The target was ribonuclease HII from the Bacteroidota/Chlorobiota group.

Target sequence: MYLCGVDEAGRGALAGPVVAAAVVMKDNSFVSGATDSKLLRENYRDELYVEILNSAKEVTTGIVWNDCIDIKNILKATMTAMKFSLEKLSILPDKVFVDGNYFRFEDNSQSKYNYVTVIKGDQLVHCISCASIIAKVTRDKIMYGLHKEFPEYGFDKHKGYATKFHRDSIKRYGLCKYHRKSFCKKIQQNCFEFGS

Starting minibinder sequence: MEDLILAIKDLLSGRVDEKKAKEYDKVFSEYLKQPEMFKVLAFNFDQALKQHPDNKNVRKLVKKGQKHLAEAQAKAAAQ

Predicted starting complex, target first:
Amino acid sequence: MYLCGVDEAGRGALAGPVVAAAVVMKDNSFVSGATDSKLLRENYRDELYVEILNSAKEVTTGIVWNDCIDIKNILKATMTAMKFSLEKLSILPDKVFVDGNYFRFEDNSQSKYNYVTVIKGDQLVHCISCASIIAKVTRDKIMYGLHKEFPEYGFDKHKGYATKFHRDSIKRYGLCKYHRKSFCKKIQQNCFEFGS
Amino acid sequence: MEDLILAIKDLLSGRVDEKKAKEYDKVFSEYLKQPEMFKVLAFNFDQALKQHPDNKNVRKLVKKGQKHLAEAQAKAAAQ
């Protein structure tokens, strides 16, 4: 029997993709410490990432970039990322556990899965905890790459989220091609209204 | 919900002595008043037995939890 956990990372960021992960585990598989994933230090998450890759039956990711997020909206983009991760699986899981309270694709193809949504699922269901770590670490690696291309924004530290440093960098340098323009309108508007 | 998260963490890691088994049984019974917890606890109970088949405290806690679950499911179905 194969149980699959699904979660995403990066939904609230000003830049970069949203990343979803699907982690298929045998029902007797366990990665110690994964249940506490949201409180984990970065280097411990990296260690668990490797453990999950070694113990899982299958791990996939789905990535939806900022241009699609701007066109669709963040909810639809997140669902699309989850769809991509699930469609890459080589097997149909016996049950799919999805973090949150919403799981619906634009084409309704989510109905082919035997799924359940779980609020705080990354703390209550082990395979969701594993998916949370895979999504977070995968997205963080992407953001380190974006930092190498555009170091002025600090993506290596804030991972695209709206820190003061990130907002100040946007005011100073404008947006780069990885910014979610729809998320950044108020930041640029406030800069012109209050600019020095 | 912190009490449920701790109980599930200890259950899945096998860190359950007799004192914790009694304590966590009360926690699971309380959360099984919420139908949205039925599937979550059912799968955690099954996982715990598979991870720790020879742990008598895990087995006892899960057996009691499965009885609570069955009773709660029957009560919800009668509504």

All structures and outcomes below were computed, and none was measured in an experiment.

The first candidate carried V40L in helix 3 of the binder, where valine rested against target V118. In simulations of the complex, it was predicted to bind less favorably than the parent sequence. No reliable binding arrangement emerged, so contacts could not explain the result, though the larger leucine may have lacked room.

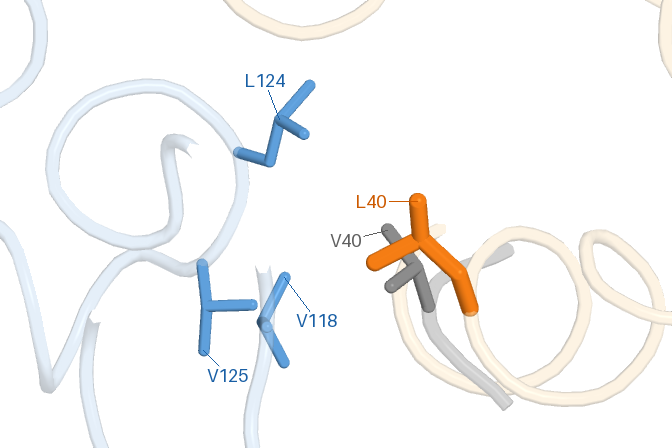
V40L is shown near target V118, L124 and V125, with the old side chain gray, the new one orange and target residues blue. Here and below, any dashes link polar atoms that lie close in one sampled model; the discussion ignores those that don't recur across predictions.

K39E reversed the charge of a helix 3 residue that lay against target V116. This candidate was expected to far surpass the parent sequence in binding, and it became the new parent. The glutamate kept the V116 contact and formed a salt bridge with target K95, probably replacing repulsion between lysines with attraction.

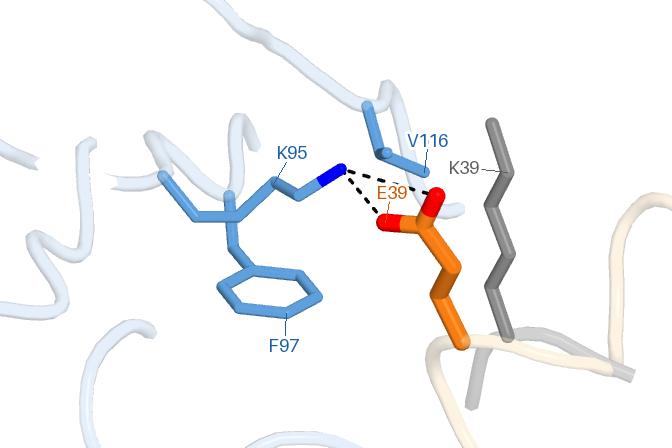
K39E is shown with target K95, F97 and V116.

In helix 1, I5Q replaced an isoleucine that touched target Q123 and L124. The model suggested that this hindered recognition, and it was set aside. Glutamine hydrogen-bonded to Q123 but lost the contact with L124, so the polar bond apparently did not repay the lost hydrophobic packing.

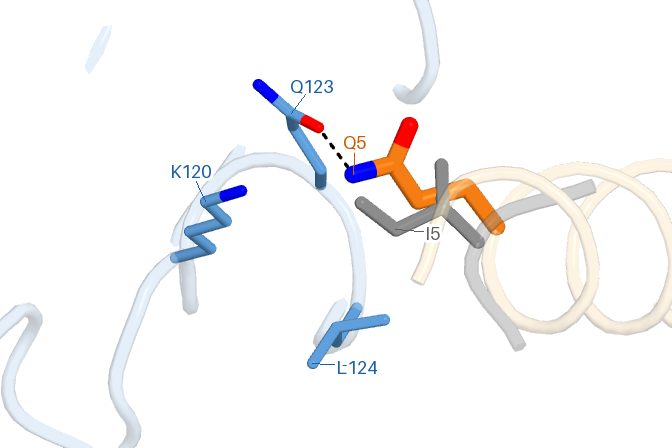
I5Q is shown with target K120, Q123 and L124.

R15K changed a binder loop arginine that formed a salt bridge with target D36. In simulations, the candidate was predicted to bind about as favorably as the parent sequence, which was retained. Lysine made no lasting contact with the target, suggesting that this bridge contributed little.

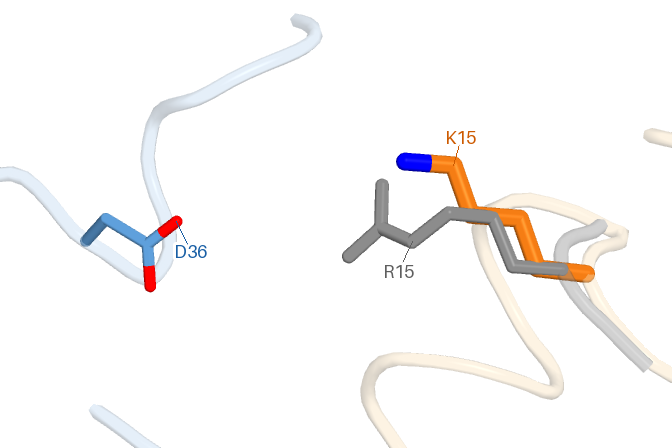
R15K is shown with target D36.

I8K/R15Q altered both the helix 1 isoleucine lying against target L124 and the arginine paired with target D36. The candidate was expected to fall far short of the parent sequence in binding. Binder K8 still touched L124 and hydrogen-bonded to the backbone of target Q123, while binder Q15 had no stable partner. Placing a charge against a leucine was a plausible cost, especially as R15K had shed the salt bridge harmlessly, but neither substitution was tested alone.

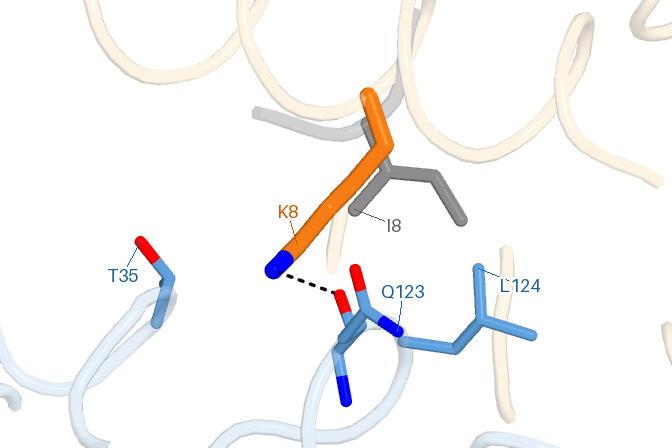
I8K is shown with target T35, Q123 and L124.

I5A shortened the side chain that met target Q123 and L124. The model suggested poorer recognition, and isoleucine stayed. Alanine only grazed those residues. Together with I5Q, this implied that the position needed both reach and hydrophobic character.

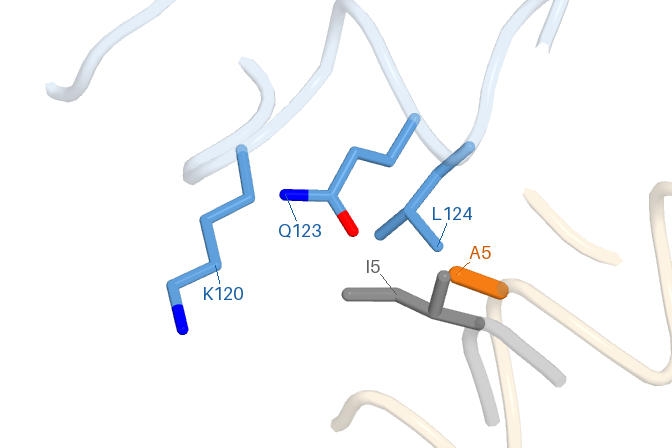
I5A is shown with target K120, Q123 and L124.

F43Y added a hydroxyl to the helix 3 ring that sat among target L3, F97, V125 and H126. In the simulated complex, this candidate was predicted to bind more favorably than the parent sequence, and the substitution was carried forward alongside K39E. Tyrosine preserved those contacts, reached target C127 and hydrogen-bonded to its backbone. The gain likely came from adding a polar bond without sacrificing the ring's packing.

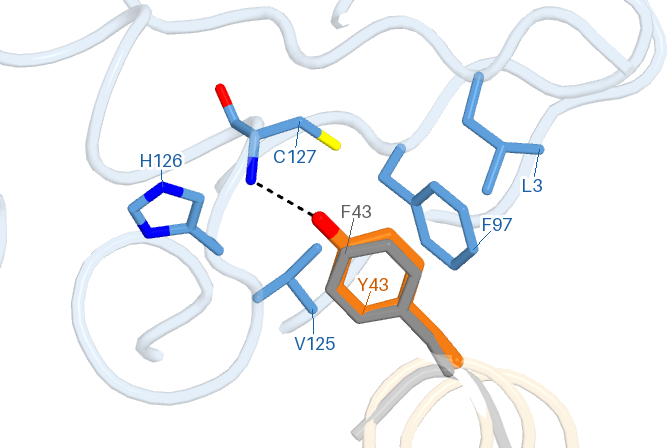
F43Y is shown with target L3, F97, V125, H126 and C127.

E39D shortened the acidic side chain that touched target V116 and paired with target K95. The candidate was expected to roughly equal the parent sequence in binding, so glutamate remained. Aspartate kept the salt bridge and touched target F97 instead of V116. Charge seemed to matter more here than length.

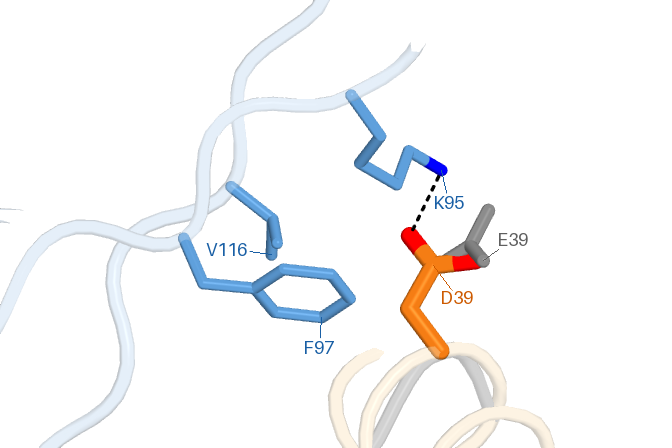
E39D is shown with target K95, F97 and V116.

N44M replaced a helix 3 asparagine that hydrogen-bonded to the backbone of target L124. The model suggested that this severely hindered recognition. Methionine found no lasting contact, and nearby binder Y43 and Q47 lost interactions too. The small amide probably helped seat this stretch of helix through a bond that methionine could not supply.

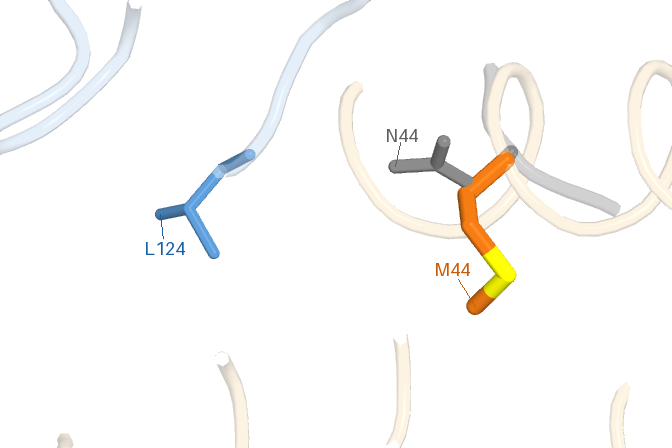
N44M is shown with target L124.

V40G removed the side chain nestled against target V118 and V125. The candidate's computed binding was far less favorable than that of the parent sequence. Glycine hardly reached the target, and binder Y43 lost its hold on target C127. The substitution likely left a hydrophobic gap, and glycine may also have loosened the helix.

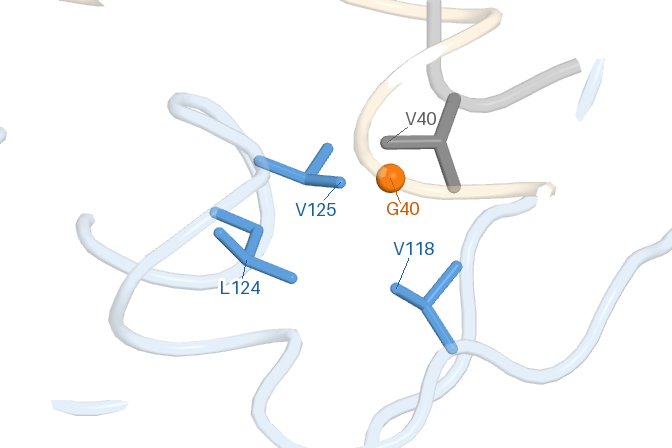
V40G is shown with target V118, L124 and V125.

Y43D put a short acid in place of the ring that contacted target L3, F97, V125, H126 and C127. Binding was expected to fall far below that of the parent sequence. Aspartate merely brushed L3, F97 and V125, and the backbone hydrogen bond disappeared. A charged group was presumably a poor match for this largely nonpolar pocket, besides being too small to fill it.

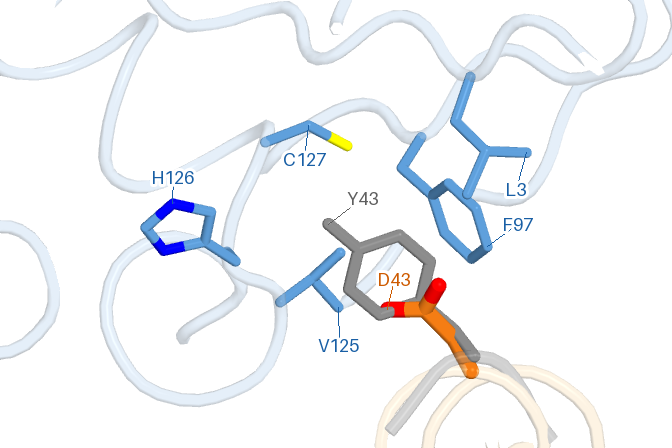
Y43D is shown with target L3, F97, V125, H126 and C127.

Y43M exchanged the same tyrosine, in the same pocket, for a flexible nonpolar residue. The model suggested weaker recognition, and tyrosine was kept. Methionine packed against target L3, F97 and V125 but missed H126 and C127. Its penalty was milder than aspartate's, suggesting that hydrophobic bulk supplied part of what the pocket needed.

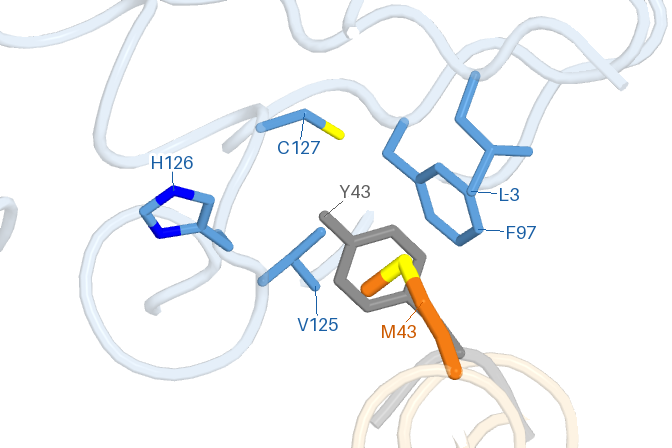
Y43M is shown with target L3, F97, V125, H126 and C127.

S13L/Q47L replaced a helix 1 serine that had no regular target partner and a helix 3 glutamine that touched target F30 and hydrogen-bonded to the backbone of target S29. In simulations, the candidate was predicted to bind more favorably, and both substitutions joined the parent sequence. Binder L13 lay against target F30, S32, T35 and D36, while binder L47 gave up the hydrogen bond and met target F30 and H126. Broader hydrophobic coverage of F30 may have explained the gain, although neither leucine could be credited separately.

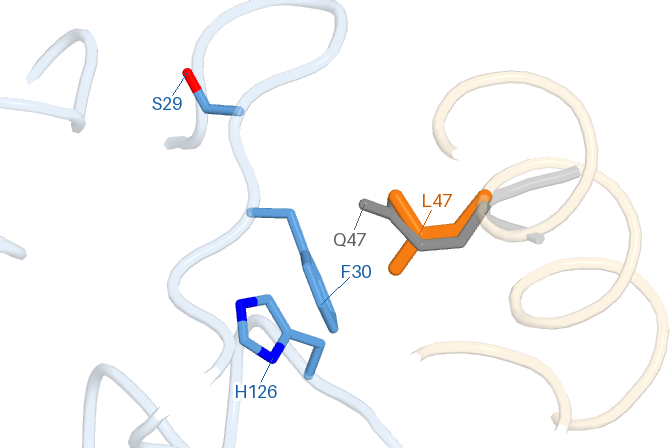
Q47L is shown with target S29, F30 and H126.

Y43F removed the hydroxyl from the tyrosine, which now hydrogen-bonded to the backbones of target H126 and C127. The candidate was expected to fall short of the parent sequence in binding. Phenylalanine touched all the same residues but made no hydrogen bonds, pointing to the hydroxyl as the source of tyrosine's advantage.

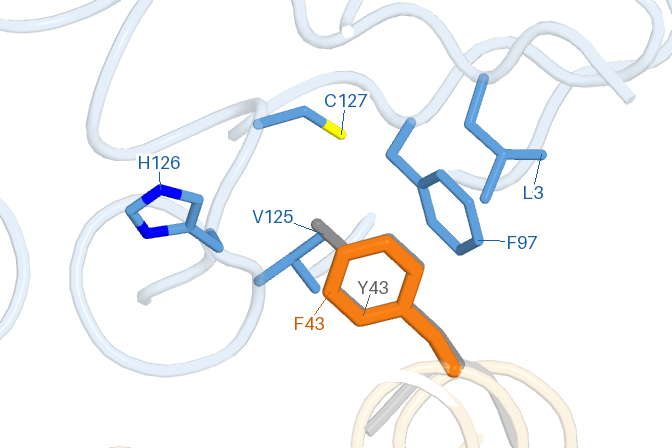
Y43F is shown with target L3, F97, V125, H126 and C127.

N44L swapped the asparagine bonded to the backbone of target L124 for a nonpolar residue of similar shape. The model suggested that this impaired recognition, and it was not kept. Leucine made no persistent target contact, and binder Y43 lost its hydrogen bond to target H126. As with methionine, hydrophobicity apparently could not stand in for the amide.

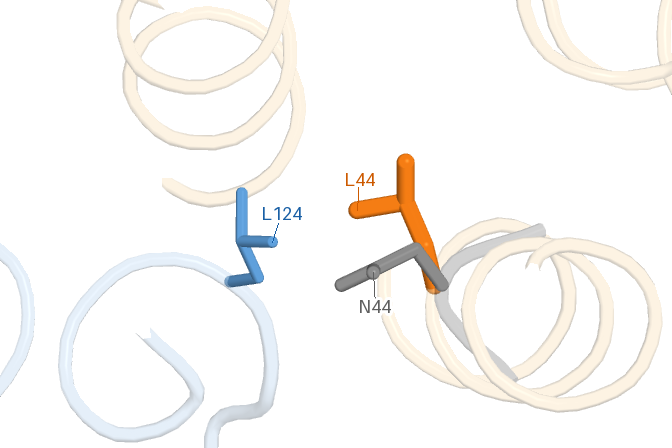
N44L is shown with target L124.

K9H changed a helix 1 lysine that lay against target D36 and formed a salt bridge with it. The candidate's modelled binding was about as favorable as that of the parent sequence, so lysine stayed. Histidine instead touched target T35 and hydrogen-bonded to the backbone of target Q123, in what seemed an even trade.

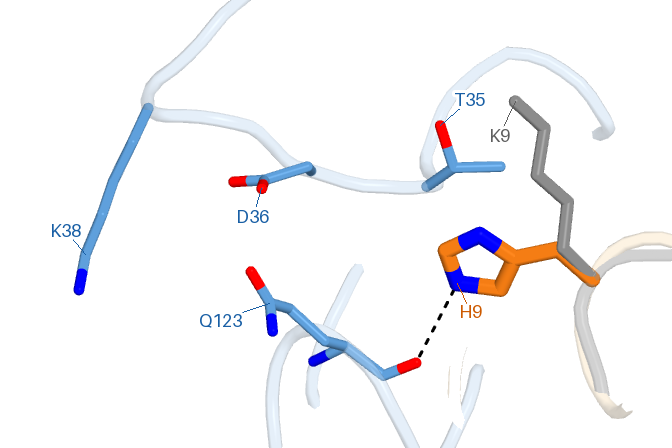
K9H is shown with target T35, D36, K38 and Q123.

The best design overall carried S13L/K39E/F43Y/Q47L and was predicted to bind far more favorably than the starting minibinder, with a confidently modelled interface.

Final sequence: MEDLILAIKDLLLGRVDEKKAKEYDKVFSEYLKQPEMFEVLAYNFDLALKQHPDNKNVRKLVKKGQKHLAEAQAKAAAQ

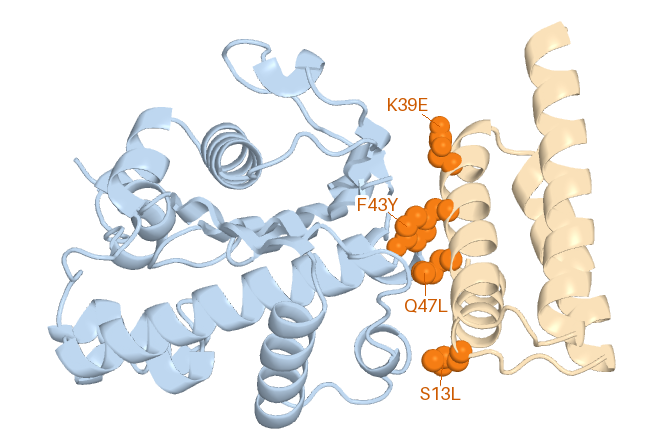
The whole final complex is shown with the target pale blue, the binder pale orange and the side chains of S13L/K39E/F43Y/Q47L as orange spheres.

Against this target, the predictions favored a binder anchored through helix 3. Position 43 did best as tyrosine, with its ring against target L3, F97 and V125 and its hydroxyl reaching the backbone of target H126 and C127. Position 39 called for an acid of either length facing target K95. Position 40 suited a compact valine against target V118 and V125, and position 44 an asparagine bonded to the backbone of target L124. On helix 1, the predictions favored isoleucine at position 5, and probably at 8, to cover target L124. Leucines at binder positions 13 and 47 were favored as a pair around target F30, whereas the salt bridges from positions 9 and 15 to target D36 each appeared dispensable.

The predictions argued against lysine at binder position 39, enlarging or removing the side chain at 40, nonpolar replacements at 44, and small or polar residues at 5. They also disfavored giving up the hydroxyl or ring at 43, above all for an acid, and, less certainly, placing a charge at 8.